# Nanobody recognition of formamidopyrimidine-DNA glycosylase

The target, formamidopyrimidine-DNA glycosylase from Gammaproteobacteria: MPELPEVETSRRGIEPHLVGATILHAVVRNGRLRWPVSEEIYRLSDQPVLSVQRRAKYLLLELPEGWIIIHLGMSGSLRILPEELPPEKHDHVDLVMSNGKVLRYTDPRRFGAWLWTKELEGHMC

The starting nanobody, numbered sequentially rather than by an antibody scheme: QLQLVESGGGLVQAGGSMRLSCAASRNIRYPLMGWHRQAPGKQRELVAKIFLDVTYYADSVKGRFTISRDNTKNTVYLQMNSLKVEDTAVYYCAAGEDIDEFDYWGQGTQVTVSS

Backbone model:
């Protein structure tokens, strides 16, 4: 299960591949996660990734138009893969990147979340 | 320590409306807040939840209930319209830091819907 150290490992693993690249679009194969995937994510187009941050167990992708908030739930994972690698059964969301790679979200239980916000609220302790 | 205090419950006729409020004892905003309810003899069930500005509703209340928050007052609300007798329950406010977990719970407020 992704705990804080595992989420930070994910942030560090994906950051070098995302920052400085552009999200061309998203592919949402199954939007019925614990929270429905936000409609704004379906409509992503040509958005550079400005930063990859973490607050608690949330991964935060900063874009000029807003923030993608990713929570991995109990069984979710993120991988950076070549775009041509076909998805498998539980690969529910891809971000297709300008550098020939995809950010691929896998979650057999679909307990994670992919949400959008224009402004990020502060963390509460 | 955080305390959540519900208010606004009471007796209402079927078809009526009621607004519940939940205030935190400290000016701390959690990303996850929500409302659950428990009718007599039944298990507690989720009614509505809000994560930042994203909302989710149980099917039984969708279209009739609205969750909202007022960050300036550190308060979350549940507007309940078109109330039915089966909405009768104790309603609990809850909050959490994790999108999947409610860590803090209020004492509850009774809502009774009469026919």
């Amino acid at each position: 299960m992704p705990e804080l150290p595992e989420v930070e490992t994910s942030r560090r693993g994906i950051e070098p591949h995302l920052v400085g690249a552009t999200i061309l679009h998203a592919v949402v194969r199954n939007g019925r996660l614990r929270w429905p995937v936000s409609e704004e994510i379906y409509r992503l187009s040509d958005q550079p990734v400005l930063s990859v941050q973490r607050r608690a167990k949330y991964l935060l992708l900063e874009l000029p138009e807003g923030w993608i908030i990713i929570h991995l739930g109990m069984s979710g994972s993120l991988r950076i893969l070549p775009e041509e690698l076909p998805p498998e059964k539980h690969d529910h969301v891809d971000l297709v990147m300008s550098n020939g790679k995809v950010l691929r979200y896998t979650d057999p239980r679909r307990f994670g979340a992919w949400l959008w916000t224009k402004e990020l609220e502060g963390h509460m302790c | 320590q955080l305390q959540l205090v519900e208010s606004g419950g009471g007796l209402v006729q079927a078809g009526g409306s009621m607004r519940l409020s939940c205030a935190a004892s400290r000016n701390i905003r959690y990303p996850l807040m929500g409302w659950h309810r428990q009718a007599p003899g039944k298990q507690r069930e989720l009614v509505a939840k809000i994560f930042l500005d994203v909302t989710y509703y149980a099917d039984s209340v969708k279209g009739r209930f609205t969750i909202s928050r007022d960050n300036t007052k550190n308060t979350v609300y549940l507007q309940m319209n078109s109330l039915k007798v089966e909405d009768t329950a104790v309603y609990y406010c809850a909050a959490g830091e994790d999108i999947d977990e409610f860590d803090y719970w209020g004492q509850g407020t009774q809502v009774t819907v009469s026919s």

All structures and binding effects described here came from computation, not from experiment.

## CDR2 and its CDR1 neighbours

For glycine in place of the binder's Leu52, predicted binding was lower. Leucine had rested against target Glu121, whereas glycine only grazed target His123, suggesting that this CDR2 position needed a side chain. The starting design remained the parent, the best design so far and the basis of the next candidate.

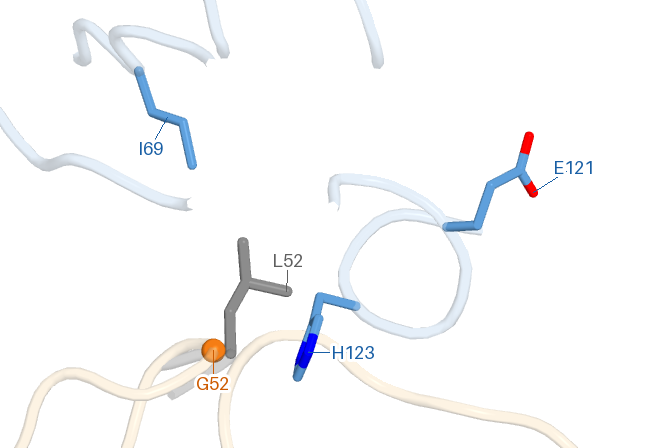
Glycine (new, orange) in place of Leu52 (old, gray), with target Ile69, Glu121 and His123 (blue). Dashes in these pictures mark polar contacts in a single prediction; some don't hold up in repeat predictions, and the text doesn't count them.

The thing to know about arginine in place of Ile28, together with phenylalanine in place of Leu52, is that the pair strengthened the modelled interaction. Neither residue at position 28 made a lasting contact, but the new ring lay against target Tyr58, Ile69, Thr117 and Leu120. Covering this largely nonpolar patch was a plausible explanation, although neither replacement was tested alone. This candidate became the parent.

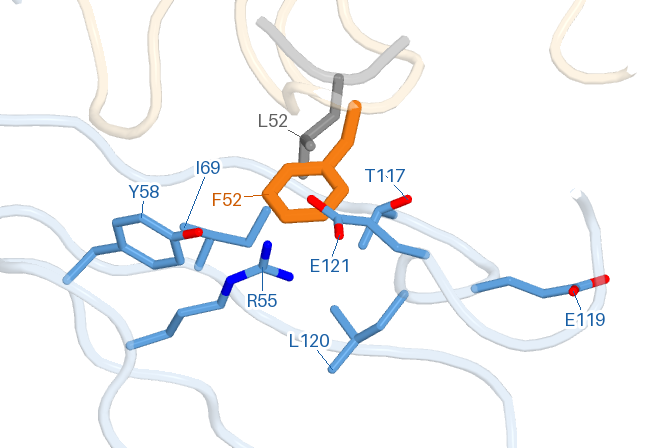
Phenylalanine in place of Leu52, with target Tyr58, Ile69, Thr117 and Leu120.

Consider aspartate in place of Leu32, which worsened predicted binding. This CDR1 leucine had brushed target Trp35, while aspartate found no stable partner, and binder Val54 and Tyr56 lost some packing. A carboxylate was probably a poor neighbour for the tryptophan ring.

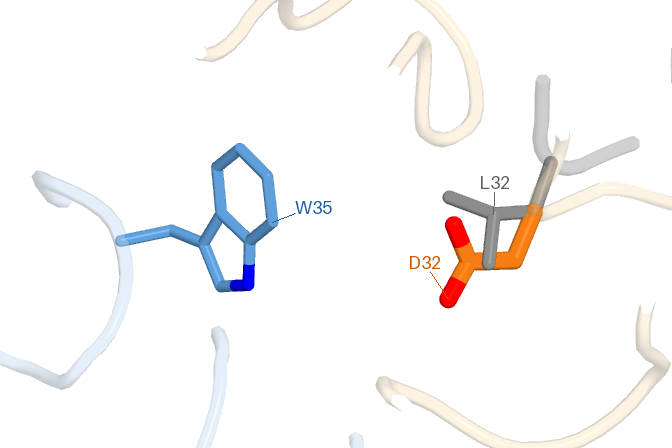
Aspartate in place of Leu32, with target Trp35.

## Around target His71 and Tyr58

For leucine in place of Ile99, in CDR3, computed binding was higher. Both isomers packed against target Trp35 and His71, so the contacts did not explain the gain. Moving the branch point away from the backbone may have eased the fit. Leu99 was carried forward.

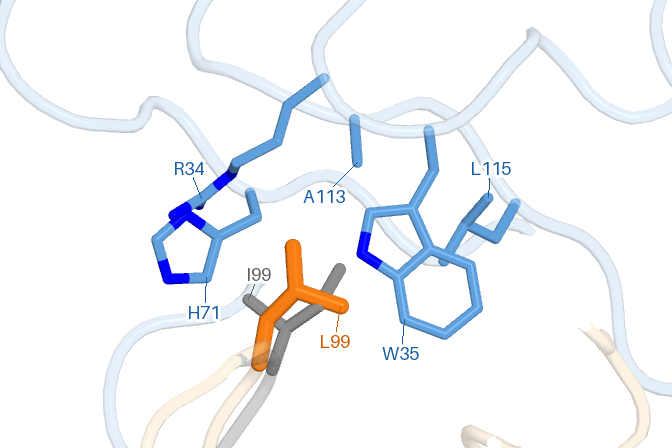
Leucine in place of Ile99, with target Trp35 and His71.

Phenylalanine in place of Asp98 greatly weakened the predicted interaction. Aspartate had sat against target Ala56, Lys57 and Tyr58, hydrogen-bonding to His71 and the Lys57 backbone. A phenyl ring could not supply those bonds, but the candidate had no reliably modelled binding arrangement, so its own contacts were unknown.

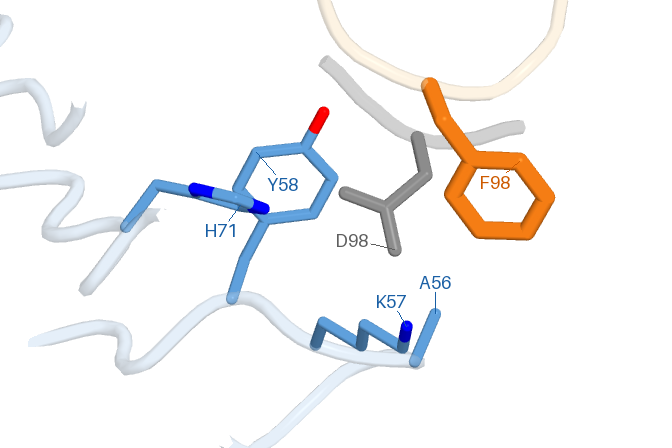
Phenylalanine in place of Asp98, with target Ala56, Lys57, Tyr58 and His71.

Consider tyrosine in place of Phe52, which improved predicted binding. The ring stayed against target Tyr58, Ile69, Thr117 and Leu120 and gained hydrogen bonds to target Arg55 and Tyr58. The hydroxyl apparently reached polar partners at the edge of the patch, outweighing lost packing on target His123 and between binder Arg29 and target Gly122. This candidate became the parent.

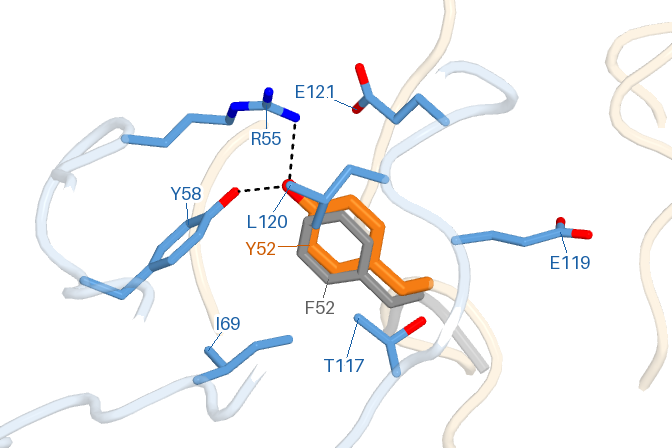
Tyrosine in place of Phe52, with target Arg55, Tyr58, Ile69, Thr117 and Leu120.

For leucine in place of Asp98, expected binding was far lower. Leucine touched target Tyr58 but gave up the hydrogen bonds to target His71 and the Lys57 backbone, and binder Tyr52 lost its hydrogen bonds too. Since leucine branches much as aspartate does, the result pointed to a need for the polar group.

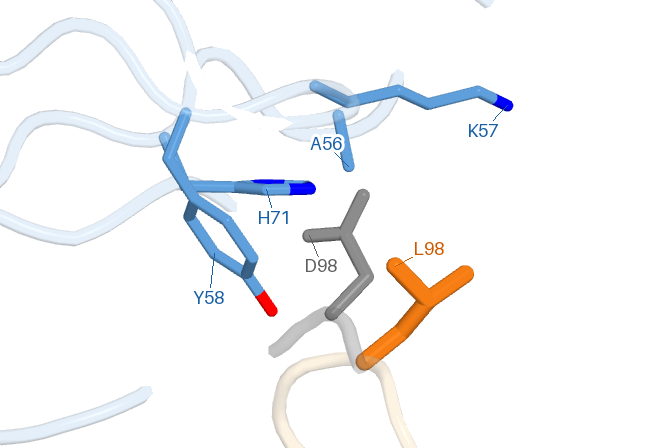
Leucine in place of Asp98, with target Lys57, Tyr58 and His71.

The thing to know about threonine in place of Tyr52 is that it sharply weakened the modelled interaction. Threonine met only target His123, leaving the tyrosine's partners behind, and binder Asp98 lost its bond to the target Lys57 backbone. A hydroxyl seemed of little use without a ring to give it reach.

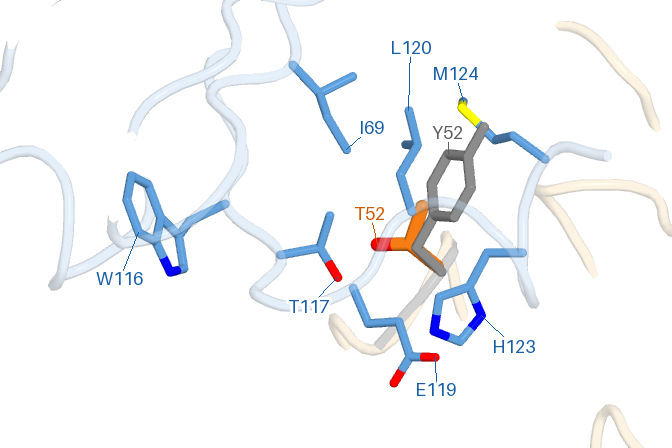
Threonine in place of Tyr52, with target Ile69, Thr117, Leu120 and His123.

## Around target Trp35 and Lys57

Consider phenylalanine in place of Lys49, which worsened computed binding. Either side chain packed against target Trp35, but with phenylalanine present, binder Phe51 and Val54 came away from that tryptophan, and binder Tyr56 from target Pro36. The rigid ring may have displaced neighbours that the flexible lysine accommodated.

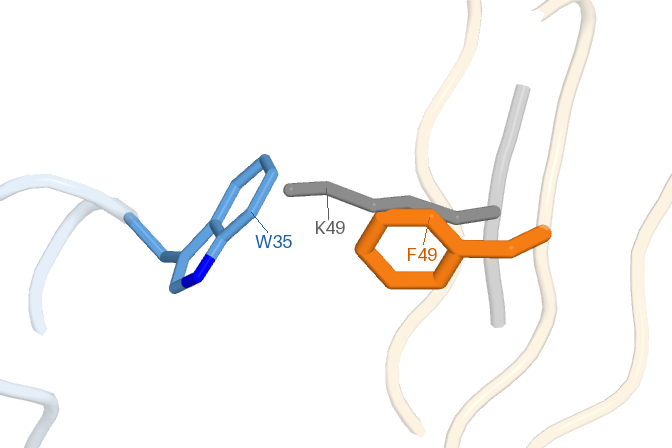
Phenylalanine in place of Lys49, with target Trp35.

For phenylalanine in place of Tyr30, combined with glycine in place of Asp98, predicted binding was much lower. Position 30 lost only a glancing contact with target Glu121, while position 98 lost its bonds to target His71 and the Lys57 backbone. The earlier Asp98 replacements made glycine the likelier cause, though this candidate could not separate the two.

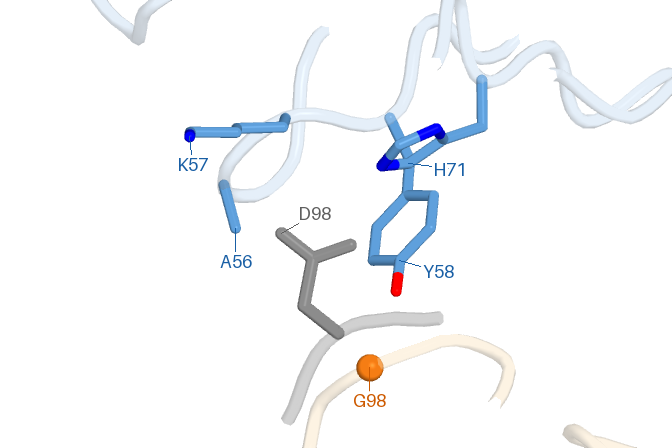
Glycine in place of Asp98, with target Ala56, Lys57, Tyr58 and His71.

Phenylalanine in place of Leu99 weakened the predicted interaction. The ring kept leucine's contacts with target Trp35 and His71 and also reached Arg34, Ala113 and Leu115. However, binder Asp98 lost its bond to target His71, and binder Asp100 its packing on Trp35. The added bulk apparently cost the neighbours more than it contributed.

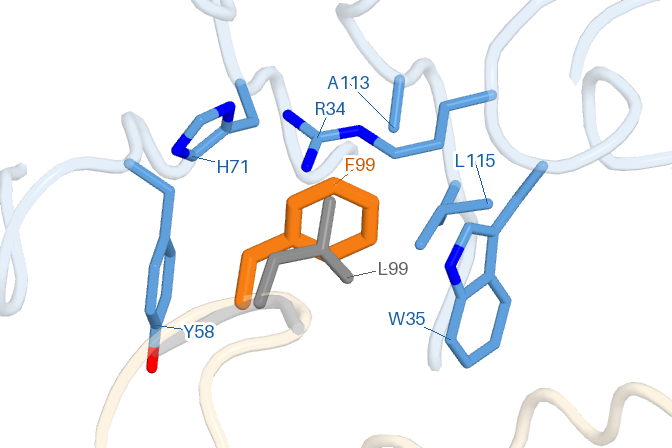
Phenylalanine in place of Leu99, with target Arg34, Trp35, His71, Ala113 and Leu115.

Consider arginine in place of Glu101, which worsened expected binding. Glutamate had formed a salt bridge with target Lys57, and arginine put a positive charge beside that same lysine. Attraction had presumably turned into repulsion.

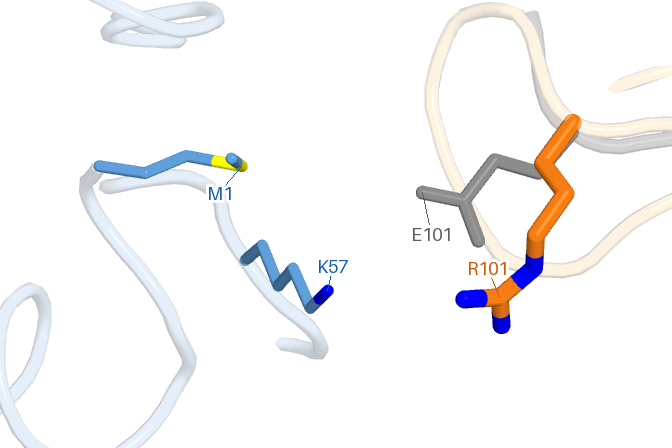
Arginine in place of Glu101, with target Met1 and Lys57.

For tyrosine in place of Leu99, computed binding was far lower. Tyrosine still met target Trp35 and His71 and added Ala113, but binder Asp100 lost both its packing and its hydrogen bond with Trp35. An aromatic ring again seemed too large here, and the lack of a partner for the hydroxyl may have added to the cost.

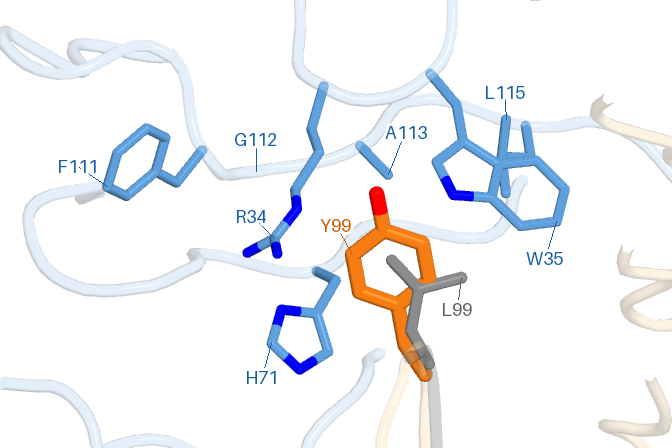
Tyrosine in place of Leu99, with target Trp35, His71 and Ala113.

## From target Arg55 across to Arg34

The thing to know about tyrosine in place of Pro31, paired with valine in place of Lys49, is that together they greatly weakened the modelled interaction. Proline had skimmed target Tyr58, and tyrosine only skimmed that residue and Arg55; valine retained lysine's contact with target Trp35. Meanwhile, binder Tyr52 lost its bonds to Arg55 and Tyr58. The new ring may have disturbed them, but either replacement could have been responsible.

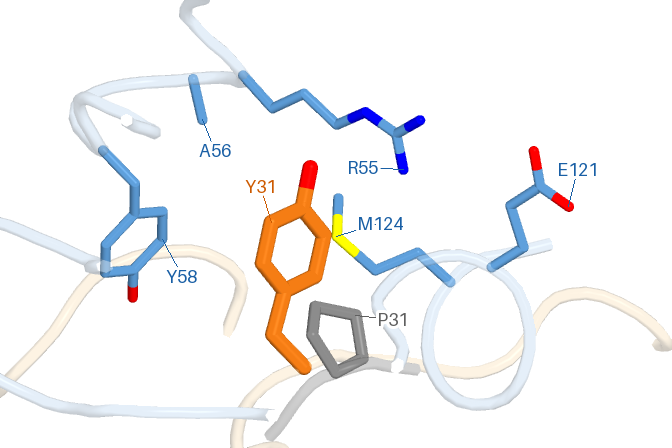
Tyrosine in place of Pro31, with target Arg55 and Tyr58.

Consider glycine in place of Tyr52, which made predicted binding much worse. The ring's packing and the hydroxyl's bonds gave way to faint contacts with target Gly122 and His123. Binder Phe51 and Asp53 picked up contacts with that histidine, evidently too little to compensate.

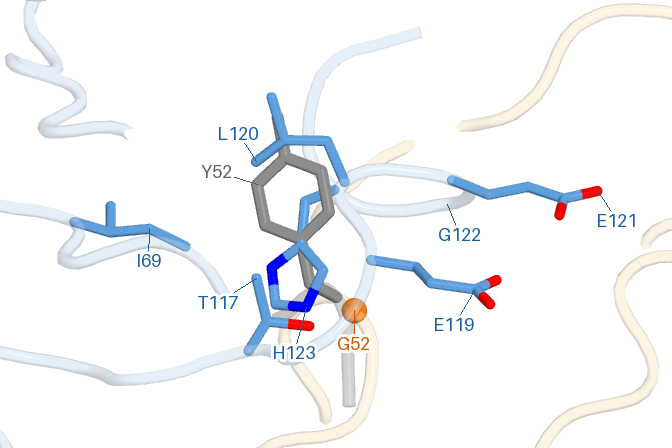
Glycine in place of Tyr52, with target Ile69, Leu120, Gly122 and His123.

For phenylalanine in place of Asp100, expected binding was far lower. Aspartate had made a salt bridge with target Arg34 and a hydrogen bond with Trp35. The ring instead lay against target Arg34, His71, Gly112 and Ala113, the nanobody shifted, and its Tyr52 lost its hydrogen bonds. Nonpolar packing appeared a poor substitute for the charge pair.

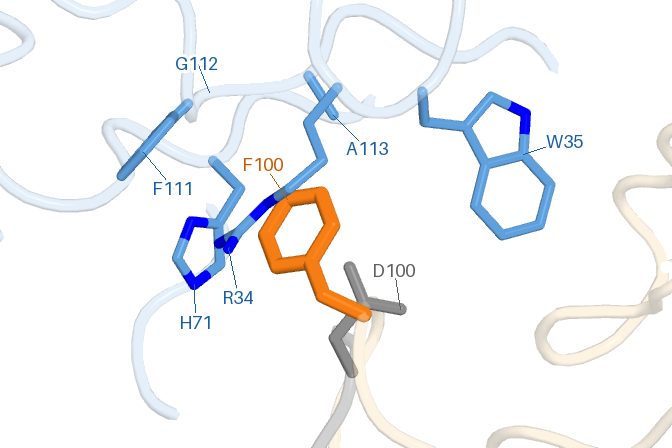
Phenylalanine in place of Asp100, with target Arg34, Trp35, His71 and Ala113.

Glutamine in place of Glu97, with leucine in place of Asp100, greatly weakened the computed interaction. Position 97, scarcely engaged before, gained a backbone hydrogen bond to target Tyr58. Leucine made a backbone bond to target Arg34 and packed against it, His71, Gly73 and Phe111, but the salt bridge was gone and binder Tyr52 lost part of its hold. Removal of Asp100 was a likely cause, though it was not isolated here.

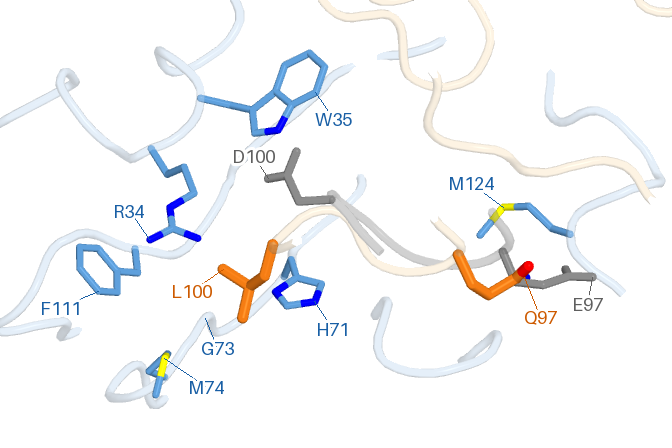
Leucine in place of Asp100 and glutamine in place of Glu97, with target Arg34, Trp35, His71 and Phe111.

Consider asparagine in place of Leu32, with glycine in place of Tyr52, which together made predicted binding far worse. No dependable complex emerged, so new contacts could not be assigned. Leucine's light touch on target Trp35 and tyrosine's broad contact around target Tyr58 were both at stake, and the outcome agreed with earlier losses at each position.

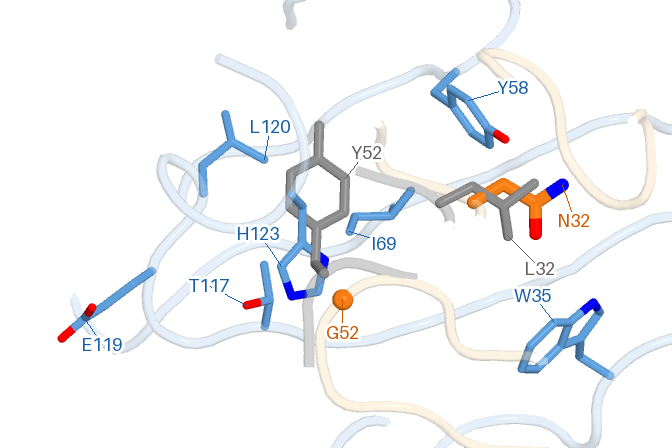
Glycine in place of Tyr52 and asparagine in place of Leu32, with target Trp35, Tyr58, Ile69 and Leu120.

## The interface as a whole

The best design carried arginine in place of Ile28, tyrosine in place of Leu52 and leucine in place of Ile99. Its interface was modelled with confidence, and it was predicted to bind far better than the starting nanobody.

Its sequence: QLQLVESGGGLVQAGGSMRLSCAASRNRRYPLMGWHRQAPGKQRELVAKIFYDVTYYADSVKGRFTISRDNTKNTVYLQMNSLKVEDTAVYYCAAGEDLDEFDYWGQGTQVTVSS

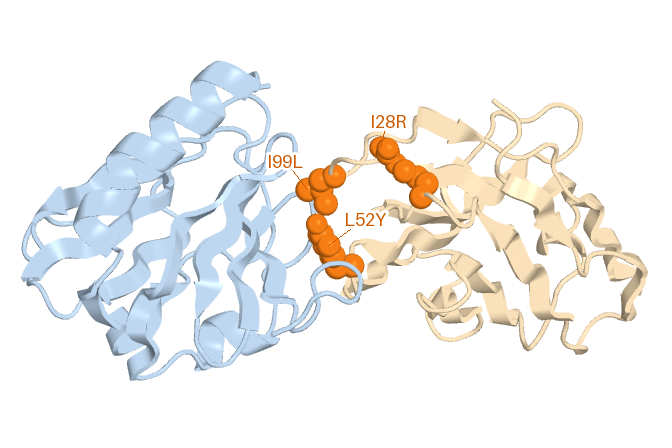
The whole final complex, with the target pale blue, the binder pale orange and side chains that differ from the start as orange spheres.

In CDR2, the predictions favored tyrosine at position 52, with a ring to cover target Tyr58, Ile69, Thr117 and Leu120 and a hydroxyl to reach Arg55 and Tyr58. Binder Lys49, Phe51, Val54 and Tyr56 gathered around target Trp35. Of these only Lys49 was varied, and it was preferred to phenylalanine.

In CDR3, they favored an aliphatic residue set among acidic ones. Binder Leu99 rested on target Trp35 and His71, while binder Asp98 bonded to target His71 and the Lys57 backbone. Binder Asp100 and Glu101 paired with target Arg34 and Lys57, respectively.

The predictions argued against small side chains at binder position 52, nonpolar ones at 98 or 100, aromatic rings at 99, a positive charge at 101 and aspartate at 32. Extra packing was not favored when it came at the expense of the salt bridges and hydrogen bonds already in place.